The target was a polymerase nucleotidyl transferase domain-containing protein from the Bacteroidota/Chlorobiota group.

Target sequence: MLLVEIAVDITGKIKDFVSELEKQNLHVEQVFLFGSYAKGTFNEWSDIDIAVVSNDFCGIRLFDKEKMIKAIAAIDFSLSPLPFRPEDFDESNLFVKEILETGIRII

Starting nanobody, numbered sequentially along the chain: QVQLQESGGGLVQPGGSLRLSCAASGFNVSDSGMSWVRQAPGEGREWVSYINIKGDFIYYADSVKGRFTIARDNVKNTLYLLMDSLKSDDTAVYYCARRRGRLSPGRSLNEFAVWGQGTQVTVSS

In silico complex, binder last:
Amino acid sequence: MLLVEIAVDITGKIKDFVSELEKQNLHVEQVFLFGSYAKGTFNEWSDIDIAVVSNDFCGIRLFDKEKMIKAIAAIDFSLSPLPFRPEDFDESNLFVKEILETGIRII
Amino acid sequence: QVQLQESGGGLVQPGGSLRLSCAASGFNVSDSGMSWVRQAPGEGREWVSYINIKGDFIYYADSVKGRFTIARDNVKNTLYLLMDSLKSDDTAVYYCARRRGRLSPGRSLNEFAVWGQGTQVTVSS
């Protein structure tokens, strides 16, 4: 599989995942791809690391991750979404700053 | 040669506990996502639990949540399923499975490429 085909496949999975969340009434404002796929250091086993930004998250990571589990299982178990409220997704958080600088915006 | 071998099944009474083991060879259990899947007689396979490479994402089916725990021992190269508060509905053959690599041939999302032979769990009074 060529690198461009992998990028199209990953983007398609992320968009299908967002569509699945929207069907469950979780409105997604932004999605950024980060980690090995964004850096080009992935292998065939790597997780797809994405930051998911939504006002529908409560800001408690345990509960917010639980909201996405069924969509992960429906689309692809390699999806590794990290939830953020919009007010927490800004440059004042150094981890978020790295995502904004080196990640790839999908939504 | 990638192989998975489940063990630890058996006959237990309702409310009992079991620990299933899945010994891996030919790859490290921490190098890919790993799953437990079960199949009751005359039924399709039911996905029970999943752990990703990092171990920071763990999934349980609603039917087992709060009762089952997936765990991984990288030194022993073994995946575990700790089962508590067992019910008759948990009776099934339990398989461990390795997530399919993205570059491997396959057409279905969530496909698993390597399966063990299974271990029988029977919950009955």

All structures and outcomes below were computed from models of the binding interface, not measured.

## Variant 1: positions 101 and 105

The binder's CDR3 loop received G to L at position 101 and P to S at position 105. G101 had grazed target E44 and W45, while P105 had no lasting contact. Computed binding was essentially unchanged, and the starting nanobody remained the working design. L101 lay against target K13 and Y37 and hydrogen-bonded to E44 backbone to backbone, but contacts lost elsewhere may have offset these gains.

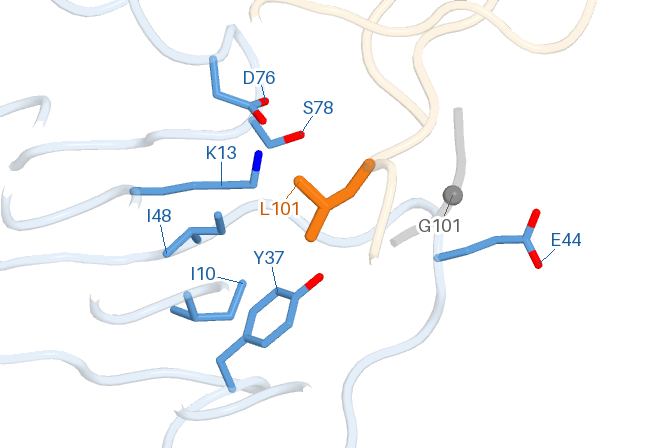
G to L at position 101 near target K13, Y37 and E44, with the old binder overlaid on the new pose (old residue gray, new orange, target blue). Only one of the repeated predictions is pictured each time, with dashes for its possible hydrogen bonds; the text follows the consensus of the predictions, so the two can differ.

## Variant 2: positions 53, 98 and 110

The mutations were I to L at position 53, R to L at position 98 and N to S at position 110. I53 and R98 had rested on target W45, and N110 had hydrogen-bonded to the target backbone at A73 and F77. The variant ranked far lower and was dropped. It could not be placed reliably on the target, leaving the cause unresolved.

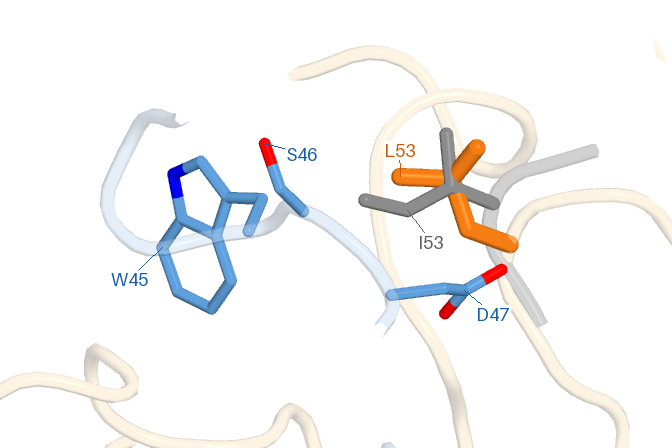
I to L at position 53 beside target W45, S46 and D47.

## Variant 3: positions 99 and 106

R to K at position 99 was paired with G to S at position 106. R99 had hydrogen-bonded to the backbone of target W45, whereas G106 had no regular partner. The pair was predicted to weaken binding and was set aside. No dependable binding geometry emerged to explain why.

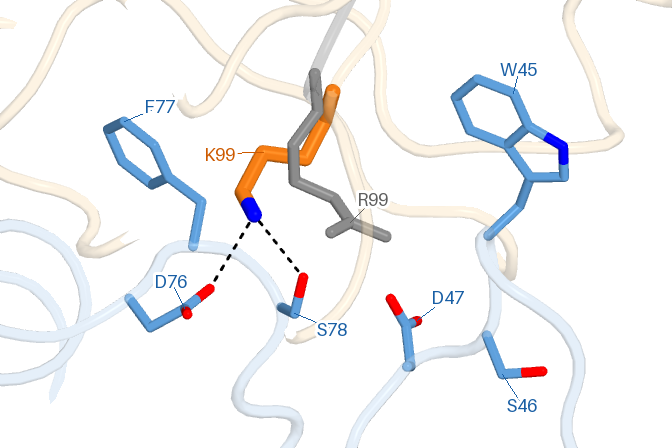
R to K at position 99 near target W45, D76 and S78.

## Variant 4: positions 57 and 111

This variant combined F to L at position 57, in CDR2, with E to G at position 111, in CDR3. F57 had touched target I69 and I72, and E111 had no steady contact. The ranking hardly moved, so the working design stood. L57 met target K65 and S80 instead, and binder R99 gained contacts as L103 lost them, suggesting an even trade.

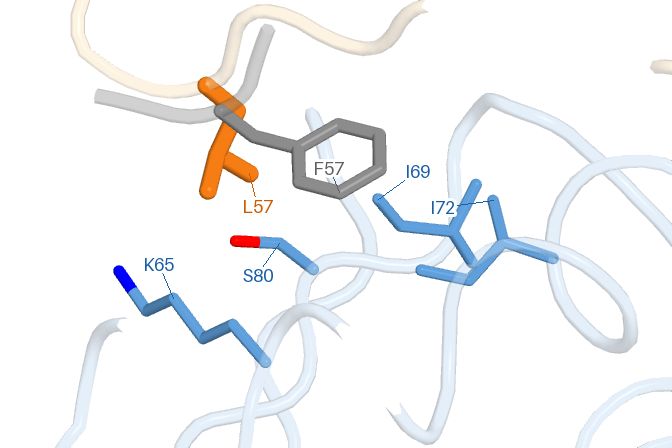
F to L at position 57 among target K65, I69, I72 and S80.

## Variant 5: positions 59, 99 and 106

Y to F at position 59 joined R to K at position 99 and G to S at position 106. Y59, in CDR2, had contacted target I69 and F77, and R99 the target's W45 backbone. Computed binding went up, and this became the working design.

In a shifted pose, F59 additionally reached target I72 and A73. K99 formed a salt bridge with target D76 and a hydrogen bond with S78, while S106 bonded to the target backbone from I75 to F77. Only F59 distinguished this variant from variant 3, so removing the hydroxyl helped in this background, probably by letting the ring settle into a nonpolar patch.

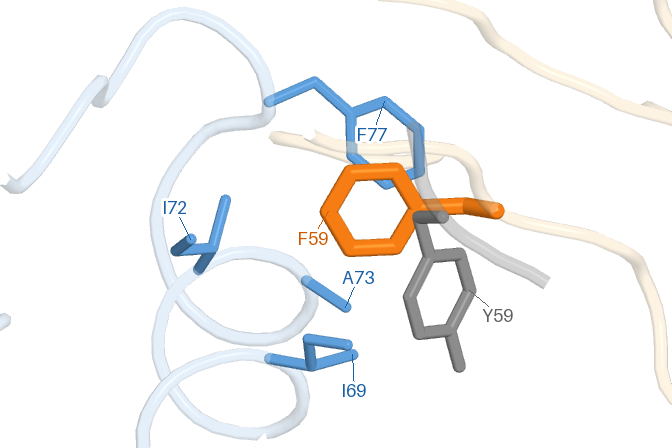
Y to F at position 59 with target I69, I72, A73 and F77.

## Variant 6: positions 98 and 104

R to I at position 98 came with S to E at position 104. R98 had leaned on target W45, and S104 had brushed target K13 and D76. The variant came out far behind in the prediction and was discarded. Its pose was uncertain, although losing arginine's contact with tryptophan or placing an acid near target D76 could have contributed.

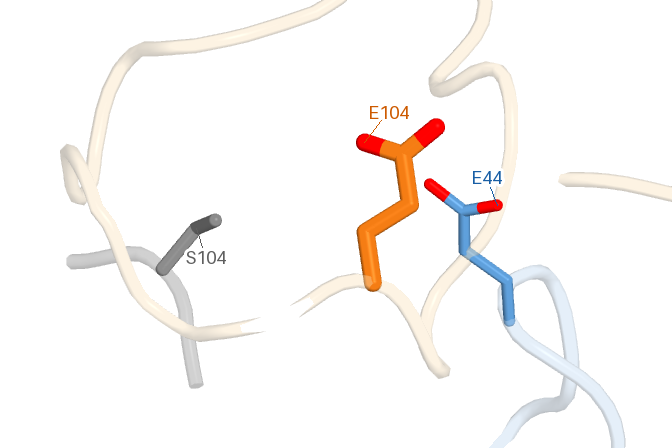
S to E at position 104, overlaid on the earlier pose, with target E44.

## Variant 7: positions 53 and 59

I to L at position 53 accompanied a reversion, F to Y at position 59. I53 had touched target S46 and D47, and F59 target I69, I72, A73 and F77. Predicted to bind more weakly, the variant was not kept. L53 only skimmed the target, and Y59 lost target I72. This fitted a preference for phenylalanine at 59, though either mutation could have been costly.

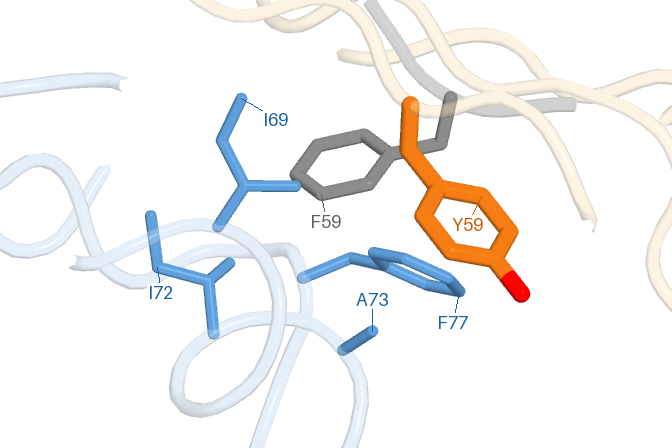
F to Y at position 59 with target I69, I72, A73 and F77.

## Variant 8: positions 98 and 101

R to Y at position 98 and G to W at position 101 added two aromatic rings to CDR3. R98 had contacted target W45, and the G101 backbone had hydrogen-bonded to target E44 and S78. Computed binding went down sharply, and neither mutation was retained. Without a reliable pose, crowding by the rings remained only a possible explanation.

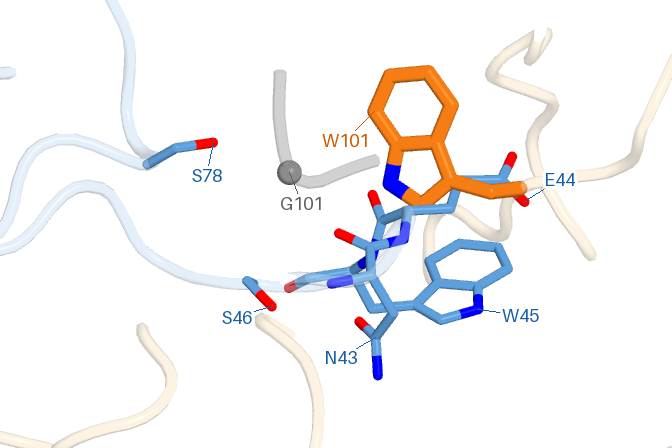
G to W at position 101, overlaid on the earlier pose, near target E44, W45 and S78.

## Variant 9: positions 101 and 103

G to L at position 101 was combined with L to G at position 103. G101 had bonded through its backbone to target E44 and S78, and L103 had touched target M1. The variant ranked higher and became the working design.

L101 kept the backbone bond to target E44 and added side-chain contacts with K13, Y37 and I48, while G103 only grazed target D9. Leucine may have filled space that glycine left empty. However, it had brought no net gain in variant 1, so any benefit probably depended on the accompanying mutations.

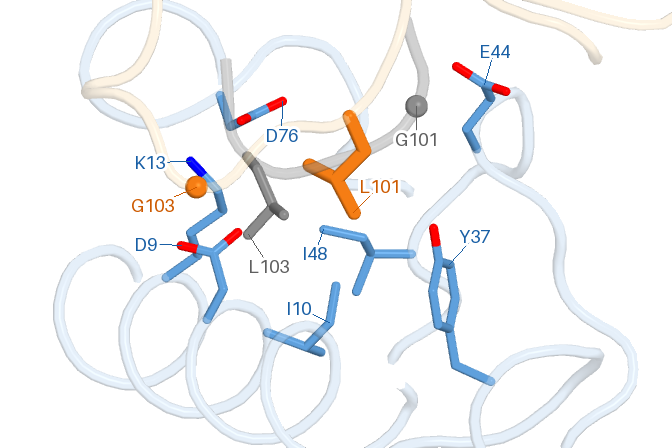
G to L at position 101 and L to G at position 103 near target D9, K13, Y37, E44 and I48.

## Variant 10: positions 98 and 106

R to Y at position 98 and S to Y at position 106 replaced residues lying against target W45 and D76, respectively. They were predicted to weaken binding greatly and were dropped. As with every earlier replacement of R98, no trustworthy pose was found. That suggested a need for the arginine, although it was never changed alone.

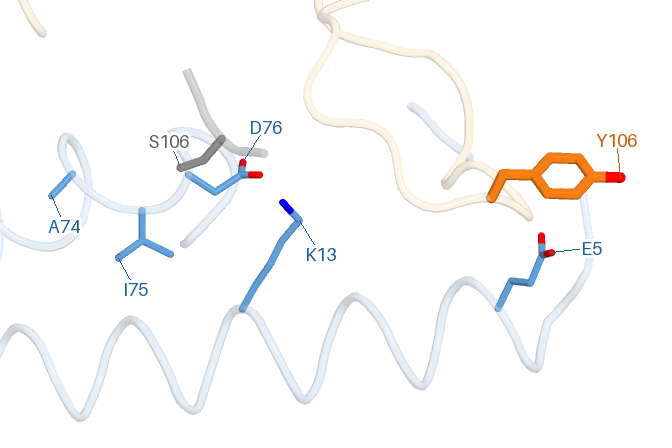
S to Y at position 106, overlaid on the earlier pose, near target A74, I75 and D76.

## Variant 11: positions 107 and 111

The mutations were R to S at position 107 and E to R at position 111. R107 had bonded to the backbone of target A73 and touched F77, while E111 sat near the similarly charged target D76. The variant came out behind in the prediction and was not adopted. S107 made no lasting contact, and R111 approached target K13, apparently exchanging one repulsion for another.

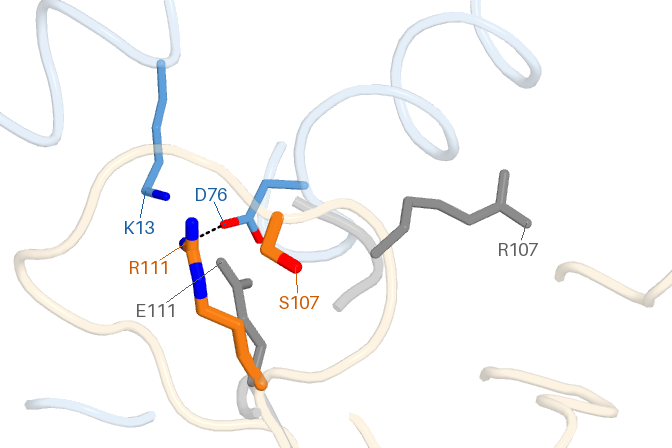
R to S at position 107 and E to R at position 111 with target K13 and D76, the old binder overlaid on the new pose.

## Variant 12: positions 50 and 53

CDR2 received Y to K at position 50 and I to T at position 53. Y50 had rested against target F77, and I53 against target S46 and D47. Computed binding fell steeply, leaving the working design in place. The pose was unresolved, but more polar side chains may have removed useful packing.

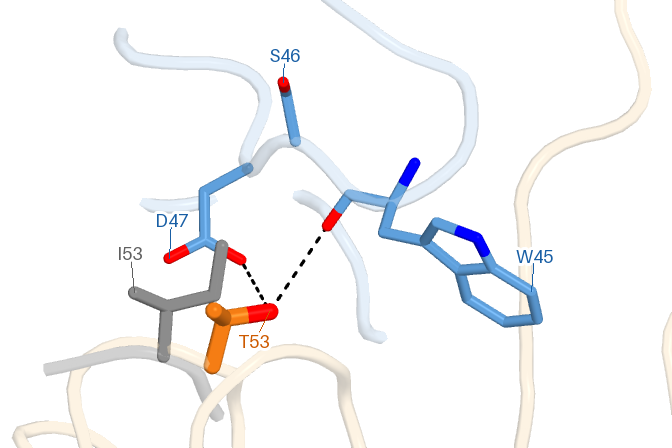
I to T at position 53 beside target W45, S46 and D47.

## Variant 13: positions 50 and 111

Y to G at position 50 removed a ring touching target F77, and E to Q at position 111 neutralized a charge near target D76. This variant ranked much lower and was discarded. Its contacts could not be assigned with confidence. Together with variant 12, it pointed to a role for Y50 without isolating it.

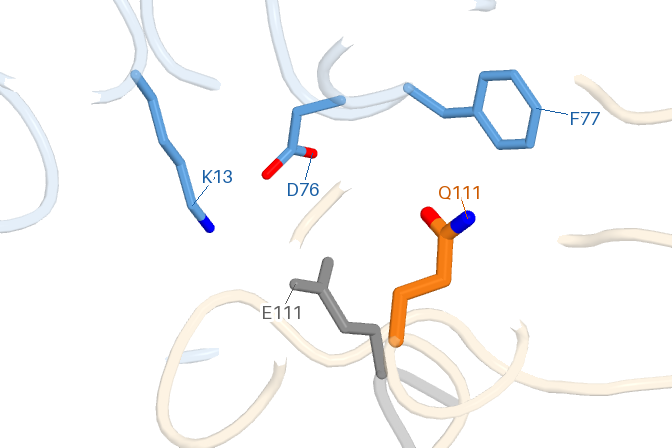
E to Q at position 111 near target K13, D76 and F77.

## Variant 14: positions 105 and 111

P to S at position 105 was paired with E to G at position 111. P105 had no steady partner, and E111 still lay near target D76. The variant was predicted to bind far more tightly and became the working design.

S105 merely brushed target A74 and I75, and G111 made no lasting contact, but binder S106 gained a hydrogen bond to the target's I72 backbone and contact with A73. Reduced repulsion and a more flexible loop may have seated CDR3 better. Each mutation had appeared in an earlier neutral variant, so the gain seemed to depend on their pairing or background.

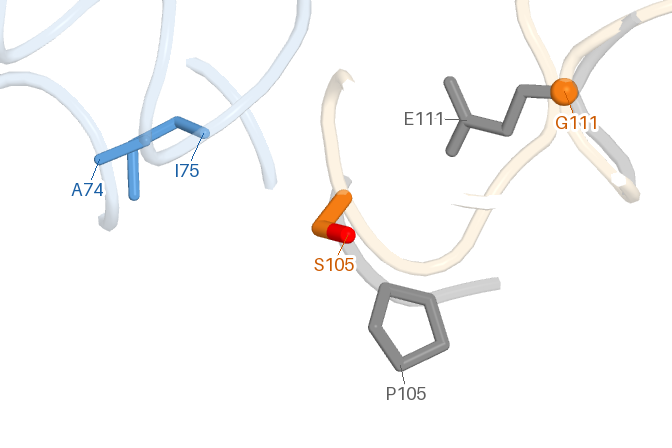
P to S at position 105 and E to G at position 111 with target A74 and I75, the old binder overlaid on the new pose.

## Variant 15: positions 99, 105 and 106

This variant carried K to Y at position 99, S to M at position 105 and S to Y at position 106. K99 had engaged target D76, F77 and S78, S105 had grazed target A74 and I75, and S106 had bonded to the target backbone between I72 and F77. Computed binding went down markedly, and none was kept.

Y99 offered target D76 a hydrogen bond in place of the salt bridge, and M105 found no stable partner. Y106 reached target D16 and I75 but lost the backbone bonds, probably because it was too large for the serine's niche.

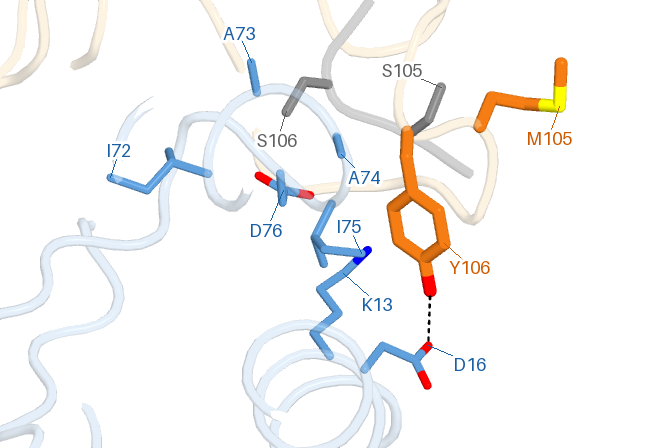
S to Y at position 106 and S to M at position 105 near target D16, I75 and D76.

## Variant 16: positions 52, 101 and 106

N to S at position 52 accompanied L to D at position 101 and S to D at position 106. N52 had skimmed target D47 and S80, L101 had lain against target E44, S46 and I48, and S106 had held the backbone around target D76. The variant finished far behind in the prediction and was dropped.

S52 and D106 had no steady contacts, while D101 hydrogen-bonded to target Y37 and stayed on E44 but lost S46 and I48. The added acids were probably ill suited to a surface bearing target E44 and D76.

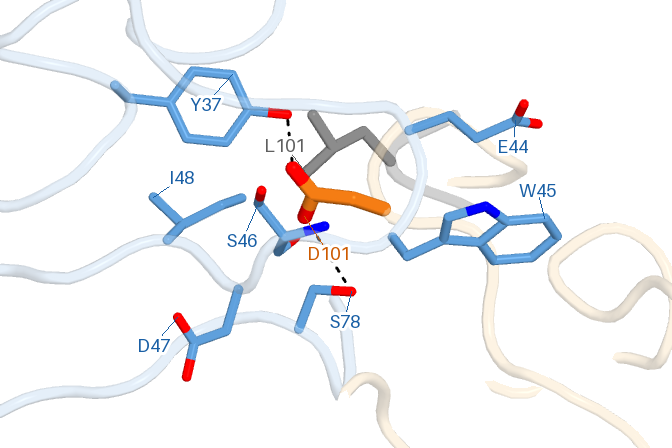
L to D at position 101 among target Y37, E44, S46 and I48.

## Variant 17: positions 53 and 57

I to T at position 53 was combined with F to N at position 57. I53 had touched target S46 and D47, and F57 had covered target K65, I69, I72 and P81. The variant ranked far lower and was not retained. T53 hydrogen-bonded to target D47, but N57 only grazed target I72, L79 and S80, suggesting that the new bond could not replace the lost nonpolar packing.

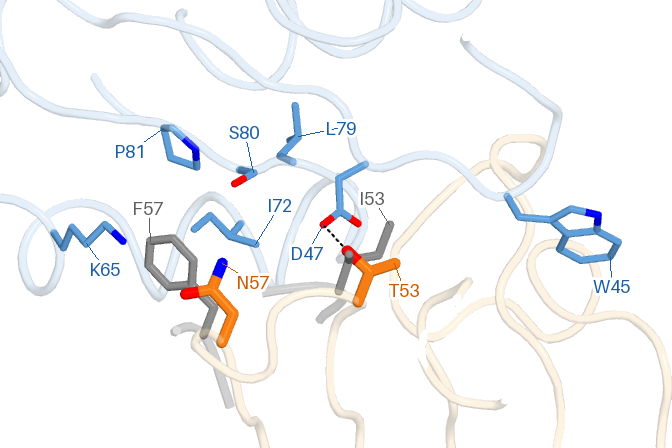
F to N at position 57 and I to T at position 53 near target D47, K65, I72 and P81.

## The final design and what the predictions favored

Variant 14 was the best overall and ranked far higher than the starting nanobody. It carried the new residues F59, K99, L101, G103, S105, S106 and G111, and its interface was predicted with confidence.

Final sequence: QVQLQESGGGLVQPGGSLRLSCAASGFNVSDSGMSWVRQAPGEGREWVSYINIKGDFIFYADSVKGRFTIARDNVKNTLYLLMDSLKSDDTAVYYCARKRLRGSSSRSLNGFAVWGQGTQVTVSS

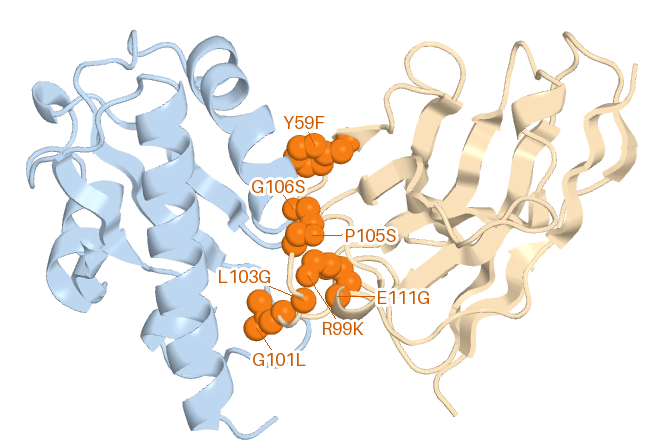
The final complex, with the target pale blue, the binder pale orange and side chains differing from the start as orange spheres.

The predictions favored aromatic cover for the target's nonpolar patch around I69, I72, A73 and F77, supplied by binder F57 and F59 together with W47, Y50 and F112. Phenylalanine over tyrosine at 59 was the best-isolated preference, while the others were inferred from combined mutations. Along target E44 to I48, the favored binder kept R98 against the tryptophan and aliphatic side chains at 53 and 101.

Complementary charges bordered these contacts, with binder K54, D56 and K99 paired to target D49, K65 and D76, respectively. In CDR3, the predictions favored a small hydrogen-bonding serine at 106 against the target backbone, accompanied by small, uncharged residues at 103, 105 and 111. They disfavored variants that replaced Y50, I53 or R98, made position 57 polar, put tryptophan or aspartate at 101, or put tyrosine or aspartate at 106. Either charge at 111 risked meeting a like charge on the target.